# Side-chain swaps in a minibinder for a SprT-like protein

Target, a SprT-like domain-containing protein from Candidatus Falkowbacteria: MIINQEEFVKILFARVCAILAHPELQLRFIKRQGSKSATRFVKGYINLKTKIIGLDIYTPKRLKPKSANGLIRTICHEVAHLQKPPFRQRYRGHLIFRQHFPVFYRQVTRNVNKIKKDKVLHSYFQK

Starting minibinder, 66 residues: MFDLKKMSEKEMINILEKGNKKEGRELLKEMAKEPENLSDKLLKAALKFAMKELKEEEKEKKKKKQ

Structure prediction before any mutation:
């Protein structure tokens, strides 16, 4: 058991969401089932209906605690999906979902910059 | 077990900074239940304590691997 990682992330998450004016968002931890064959790992997700953000708080292969910087950036990314929602685009009779578009990435940057200015969390960023 | 309603901010910070590790972990656990109620000063102390413990655990694991 990794001591304090869940508690650290709970406290960190609450502060980040408060800074971004979304204190209603709830946290869940993504559970790993011990698969060693996976080459793609989900860093996080958001369920826009339930307002739950899922986070993977360990590194993919060595299962070490993720850094505060990395966790903050993942949270900012997931909050941006709420702020700049996915949209459907019809093209030649097919529905295409767009989740990651220029306006979305600009929102992610704005979120990260807002955290960088926080008097408590700013120290977790490399300059 | 800590009752945060009956504790001062100074008392909690003292435990996190100068107390034993067992008390610090127990206090951190209680603080993480409702982290939105933490002041900036207390939140900073809690995160610092948790990060220090995580770094010490990683250092210990490296020794065993060598």
């Amino acid at each position: 058991m990794i001591i304090n990682q869940e508690e650290f992330v709970k406290i960190l998450f609450a502060r980040v969401c408060a800074i971004l004016a979304h204190p209603e968002l709830q946290l869940r931890f993504i559970k790993r089932q011990g698969s060693k064959s996976a080459t793609r790992f989900v860093k996080g997700y958001i369920n826009l209906k339930t307002k739950i953000i899922g986070l993977d708080i360990y590194t993919p292969k060595r299962l070490k605690p993720k850094s505060a910087n990395g966790l903050i950036r993942t949270i900012c990314h997931e909050v941006a999906h709420l702020q700049k929602p996915p949209f459907r685009q019809r093209y030649r009779g097919h529905l295409i979902f767009r989740q990651h578009f220029p306006v979305f990435y600009r929102q992610v940057t704005r979120n990260v910059n807002k955290i960088k200015k926080d008097k408590v969390l700013h120290s977790y960023f490399q300059k | 077990m800590f009752d945060l309603k009956k504790m001062s901010e100074k008392e909690m910070i003292n435990i996190l900074e100068k107390g034993n590790k067992k008390e610090g972990r127990e206090l951190l656990k209680e603080m993480a239940k409702e982290p939105e109620n933490l002041s900036d000063k207390l939140l900073k102390a809690a995160l610092k304590f948790a990060m220090k413990e995580l770094k010490e655990e990683e250092k210990e694991k490296k020794k065993k691997k060598q």

The site centred on a hydrophobic patch formed by target F8, I11, L12, V120 and Y124. Target R15 and K119 lay at one end, and the N-terminal segment and P65 at the other. Binder helix 3 ran along this surface from D40 to E57, while helix 2 and the following loop covered the flank from target I3 to A14. All structures and binding effects described here were computed, not measured.

## P35->W

The swap P35->W was predicted to be very harmful relative to the starting design. The binder's loop proline had rested against target I11 and A14, and with tryptophan the binder could not be placed reliably. The large ring probably did not fit there.

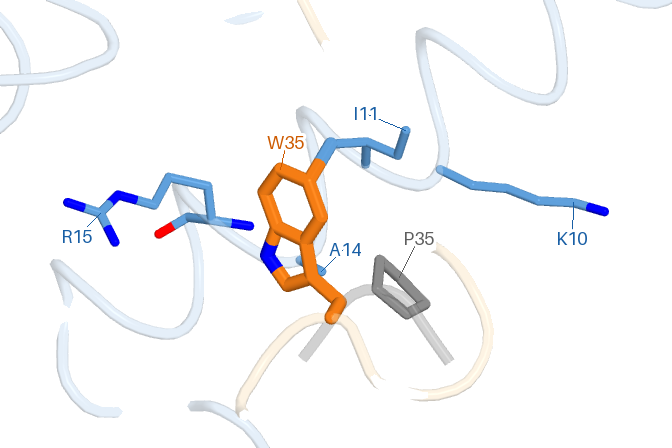
P35->W near target K10, I11, A14 and R15, with the old side chain gray, the new one orange and target residues blue. In every panel, a dashed line is a polar contact in that particular model; a bond that most other predictions lack is treated as absent in the text.

## L28->M and D40->E

Together, L28->M and D40->E ranked worse than the start. Binder M28 traded target N4 for I11. Binder E40 kept the salt bridge to target R15, lost the one to K119 and approached the acidic D118. Repulsion may have contributed, but neither swap was isolated.

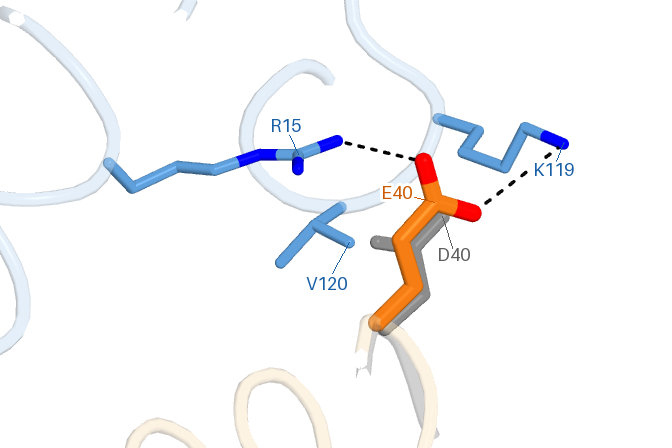
D40->E beside target R15, K119 and V120.

## R25->K and D40->P

Combining R25->K with D40->P was predicted to destabilize the complex greatly. Binder K25 kept target I3, added M1 and I2, and hydrogen-bonded to the M1 backbone. Binder P40 gave up the salt bridges and only grazed target R15, K119 and V120. The penalty could not be assigned to either swap alone.

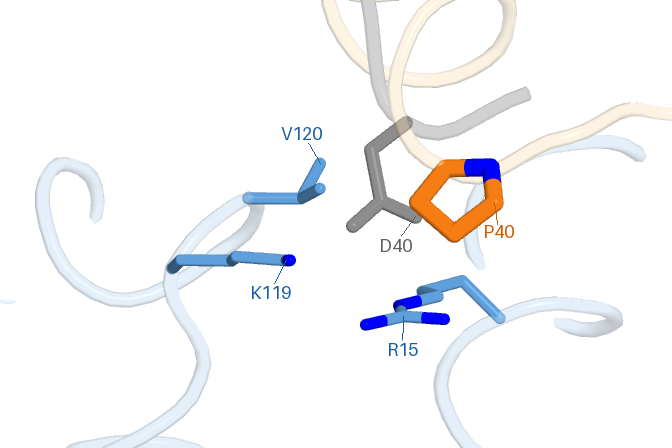
D40->P with target R15, K119 and V120.

## A32->Y and K48->Y

The candidate carrying A32->Y and K48->Y ranked far worse, and its position on the target was uncertain. Binder A32 had nestled against target E7, K10 and I11, whereas binder K48 only brushed target Y124. Crowding at position 32 was a plausible but unproven cause.

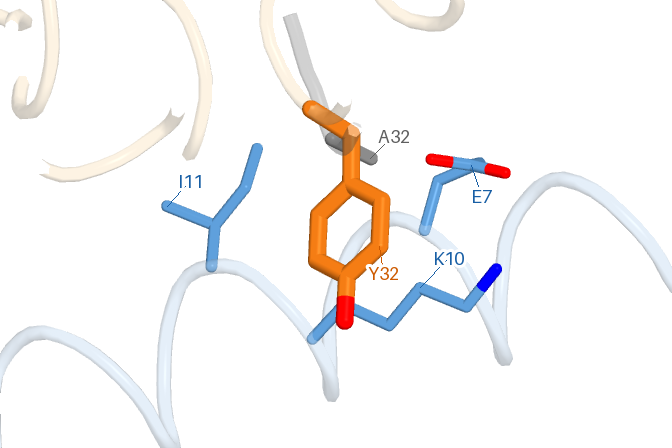
A32->Y among target E7, K10 and I11.

## E53->M and E57->D

The pair E53->M and E57->D was predicted to be harmless. Binder position 53 stayed peripheral, and the shorter D57 kept contact with target I2 but lost the hydrogen bond to the I3 backbone, suggesting that this bond was dispensable. The start remained the running best.

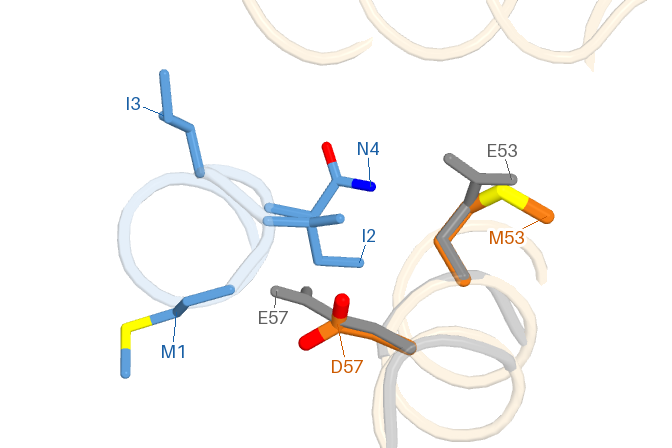
E57->D and E53->M near target M1, I2, I3 and N4.

## P35->I and L43->R

With P35->I and L43->R, the ranking hardly moved. Binder I35 retained target I11 and A14 and added K10. Binder R43 lost the leucine's contacts with target R15 and V120 and merely skimmed I11. The binder also shifted, which may have accommodated the new charge. Neither swap was kept.

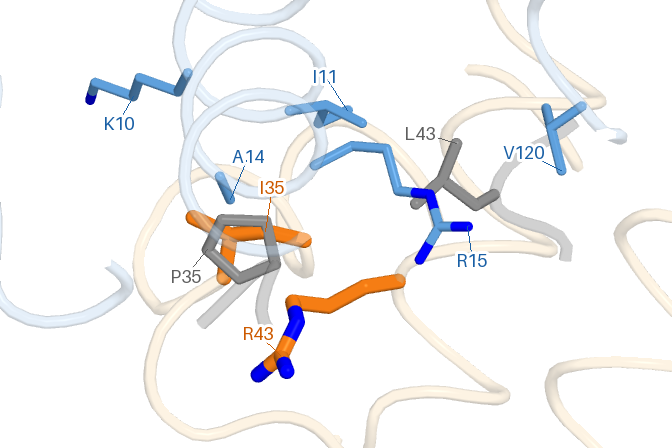
P35->I and L43->R with target K10, I11, A14, R15 and V120.

## E53->R

The charge reversal E53->R was predicted to be neutral and was not adopted. The glutamate had lightly touched target I3 and N4, and the arginine just reached N4. Charge seemed to matter little at this edge.

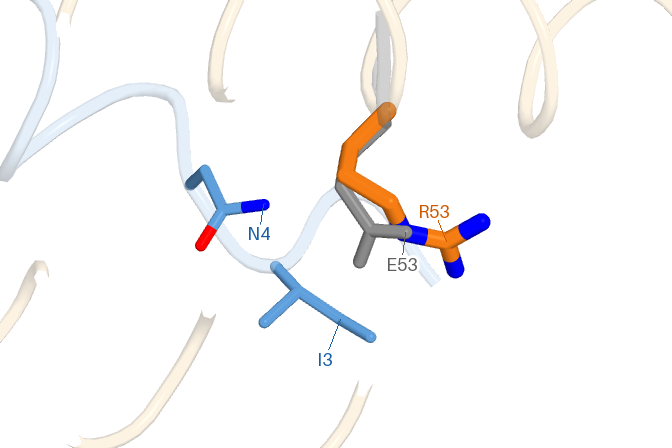
E53->R beside target I3 and N4.

## E57->I

E57->I ranked about level with the running best and was set aside. Isoleucine lay against target I3, replacing a contact with I2 and a hydrogen bond to the I3 backbone. As with aspartate here, losing that bond carried no evident cost.

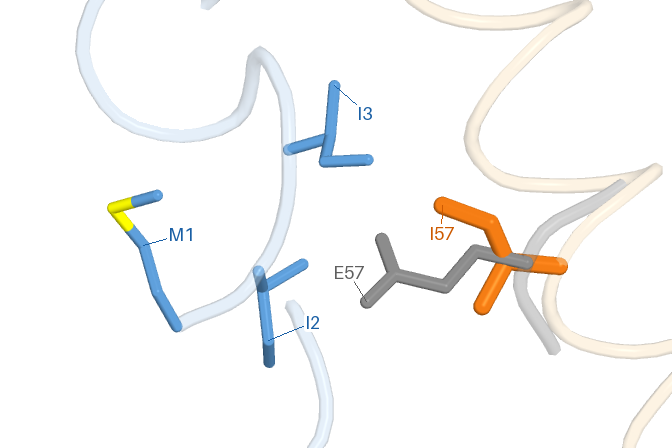
E57->I near target M1, I2 and I3.

## P35->A and M51->Q

P35->A with M51->Q was predicted to be harmless, and neither was carried forward. Binder A35 kept target I11 but lost A14, while binder Q51 kept target F8 and added Y124. Position 35 thus appeared to accept small or aliphatic residues more readily than tryptophan.

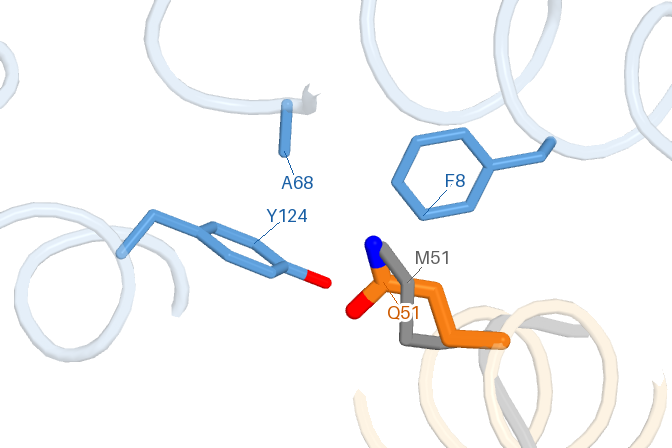
M51->Q with target F8, A68 and Y124.

## K44->M

The swap K44->M was predicted to destabilize the complex. Methionine retained target V120 and reached R15, but neighbouring binder L43 lost its contact with V120. That disturbance, or removal of the positive charge, may have outweighed the added contact.

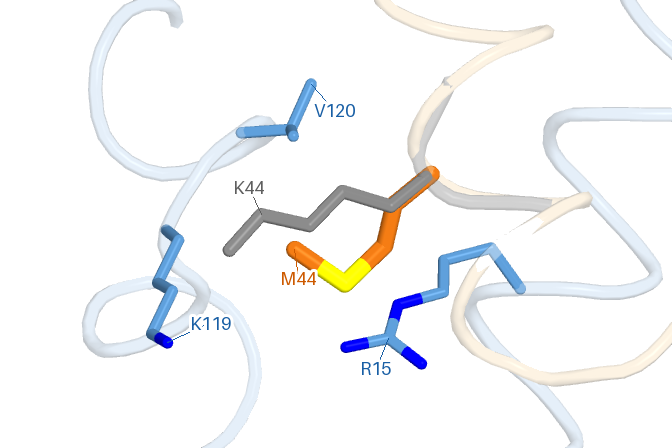
K44->M near target R15, K119 and V120, with the old binder laid onto the new pose.

## K44->R

K44->R left the ranking essentially unchanged, so lysine stayed. Arginine remained against target V120 and added a hydrogen bond to the K119 backbone. Set beside the methionine result, this suggested a preference for a long, basic side chain.

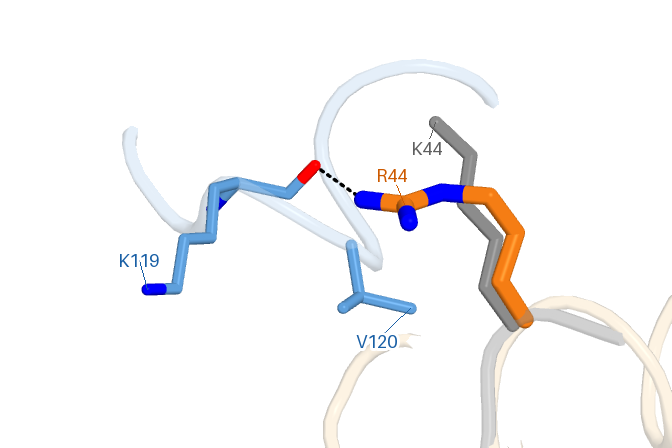
K44->R beside target K119 and V120.

## D40->Y

On its own, D40->Y was predicted to be very harmful. The aspartate had formed salt bridges with target R15 and K119, and the tyrosine candidate yielded no dependable binding geometry. Added bulk, lost charge pairing or both could have been responsible.

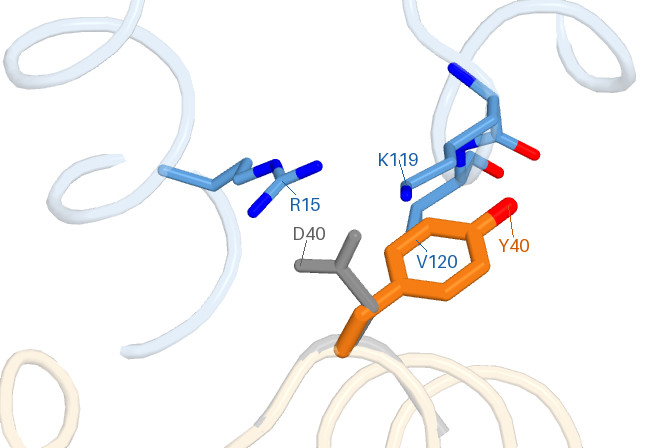
D40->Y near target R15, K119 and V120, with the variant laid onto the earlier design's pose.

## E58->A

The E58->A candidate ranked about the same as the running best and was not retained. Glutamate had only skirted target K64 and P65, and alanine made no persistent contact, so there was apparently little to lose.

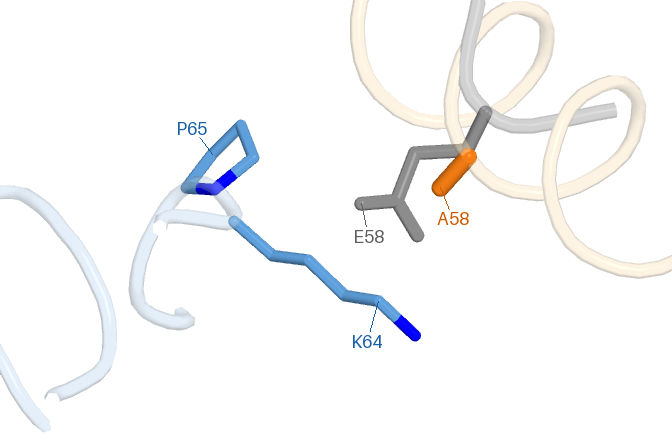
E58->A near target K64 and P65.

## D40->W

A large destabilization was predicted for D40->W. Tryptophan left target K119 and V120 to lie against R15, A18 and I19, and the binder shifted. Binder L43 lost target I11, and binder L28 lost target N4 and E7. Along with tyrosine, this implied that large aromatic rings fit poorly at position 40.

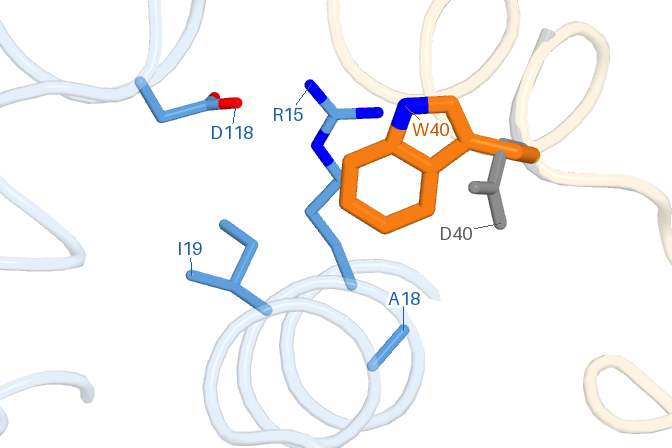
D40->W with target R15, A18, I19 and D118, the old binder laid onto the new pose.

## L54->I

L54->I was predicted to be helpful, and this candidate became the running best. Leucine had contacted target Q5 and P65; isoleucine kept both and added I2, N4 and F8. Nearby, binder E58 settled against target P65, while binder E57 lost target I2. Branching closer to the backbone probably let an equally large hydrophobic side chain fit better between the target's N-terminal segment and F8.

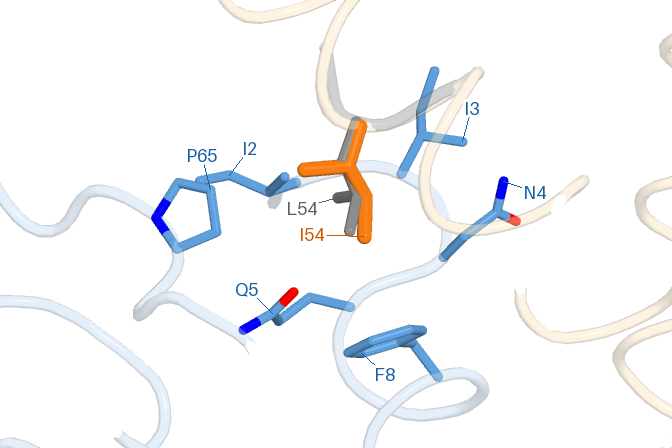
L54->I among target I2, I3, N4, Q5, F8 and P65.

## L28->A and D40->A

Adding L28->A and D40->A to the I54 design made it rank worse. Binder A28 no longer reached target N4 and E7, binder A40 could not form salt bridges, and binder I54 lost target I2. Either truncation could have accounted for the decline.

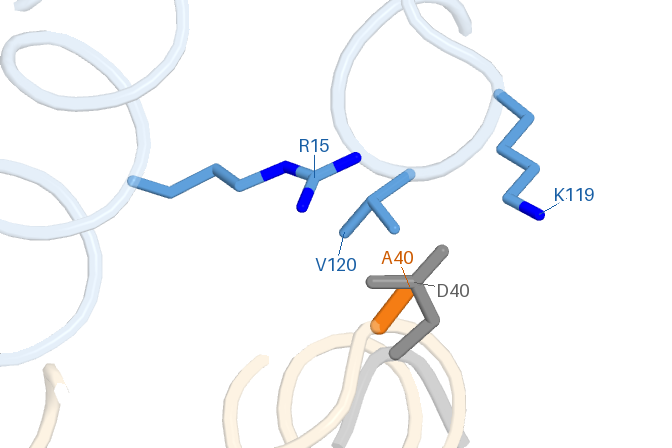
D40->A beside target R15, K119 and V120.

## K65->H

The swap K65->H was predicted to be harmless and was not kept. Neither the lysine in the running best nor the histidine engaged the target consistently, in keeping with a minor role for the binder's C-terminal end.

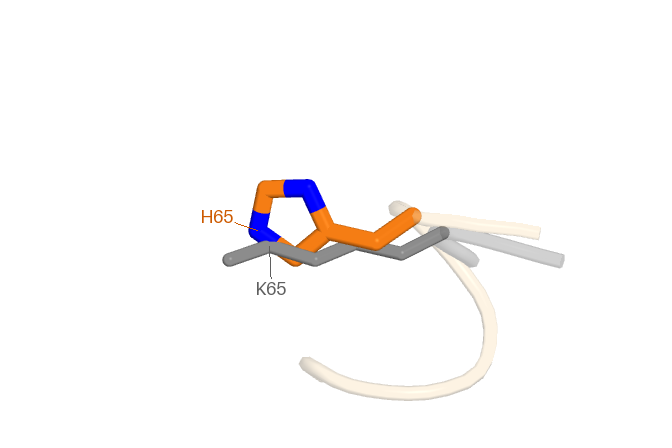
K65->H, with no target residue close enough to be drawn.

## A50->G

A50->G made no appreciable difference to the ranking, and alanine stayed. Removing the methyl group loosened contact with target F8. Elsewhere, binder R25 gained target N4 and binder L28 gained target I11, which may have compensated.

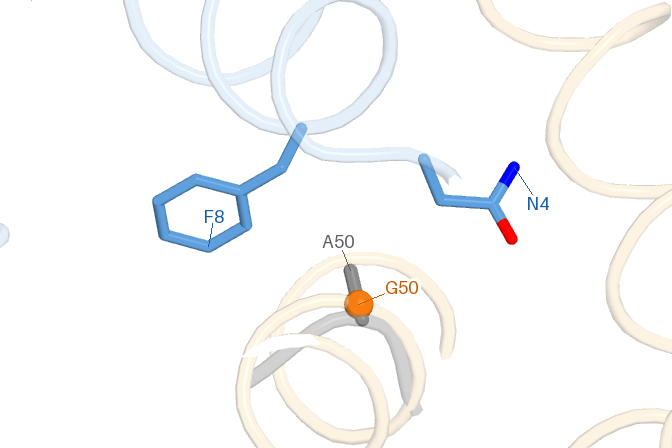
A50->G near target N4 and F8.

## D40->P and L43->T

Together, D40->P and L43->T were predicted to stabilize the complex, and both joined I54 in the running best. Binder P40 rested against target R15 and K119 without salt bridges, and binder T43 kept target R15 but lost I11 and V120. Farther away, binder P35 gained target K10, and binder E53 and E57 hydrogen-bonded to target N4 and the I3 backbone, respectively.

The local contacts did not explain the gain. Proline often suits the start of a helix, yet D40->P had ranked far worse alongside R25->K, with leucine at 43 and 54. Its effect may depend on its surroundings, and neither swap could be credited alone.

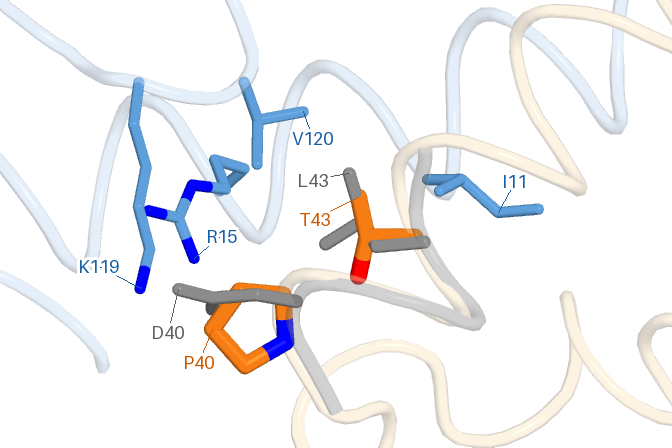
D40->P and L43->T with target I11, R15, K119 and V120.

## The design with D40->P, L43->T and L54->I

The overall best design ranked better than the start and had a confidently predicted interface.

Final sequence: MFDLKKMSEKEMINILEKGNKKEGRELLKEMAKEPENLSPKLTKAALKFAMKEIKEEEKEKKKKKQ

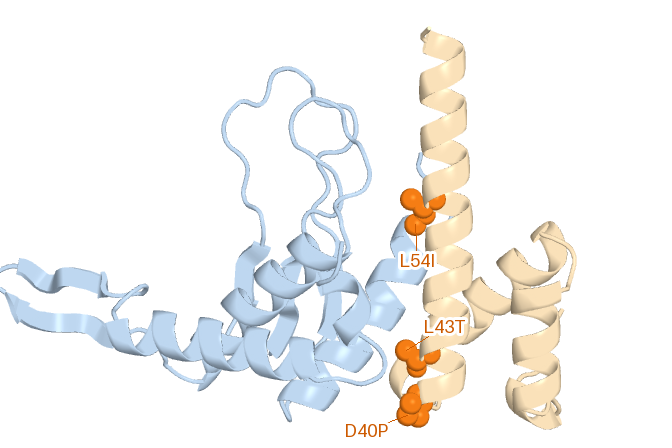
The whole final complex, with the target pale blue, the binder pale orange and side chains that differ from the start as orange spheres.

## What the predictions favored

The predictions favored a hydrophobic face on binder helix 3, with L47, A50, M51 and I54 around target F8. Binder L47 also reached target I11, L12 and Y124, although it was never varied. Isoleucine at 54 was the only swap predicted to help on its own. On the flank, binder L28, A32, P35 and L38 covered the target from N4 to A14. Small or aliphatic residues suited 35, and candidates with aromatics at 32 or 35, or with L28 replaced, ranked worse, though only P35->W was isolated.

Near target R15, K119 and V120, the models favored a compact residue at binder position 40, either a salt-bridging aspartate or, better in the I54 design, proline paired with T43. Position 44 was best left basic. The swaps tried at binder positions 53, 57, 58 and 65 offered little. The clearest choices to avoid, by these predictions, were tryptophan at 35, tyrosine or tryptophan at 40, and methionine at 44.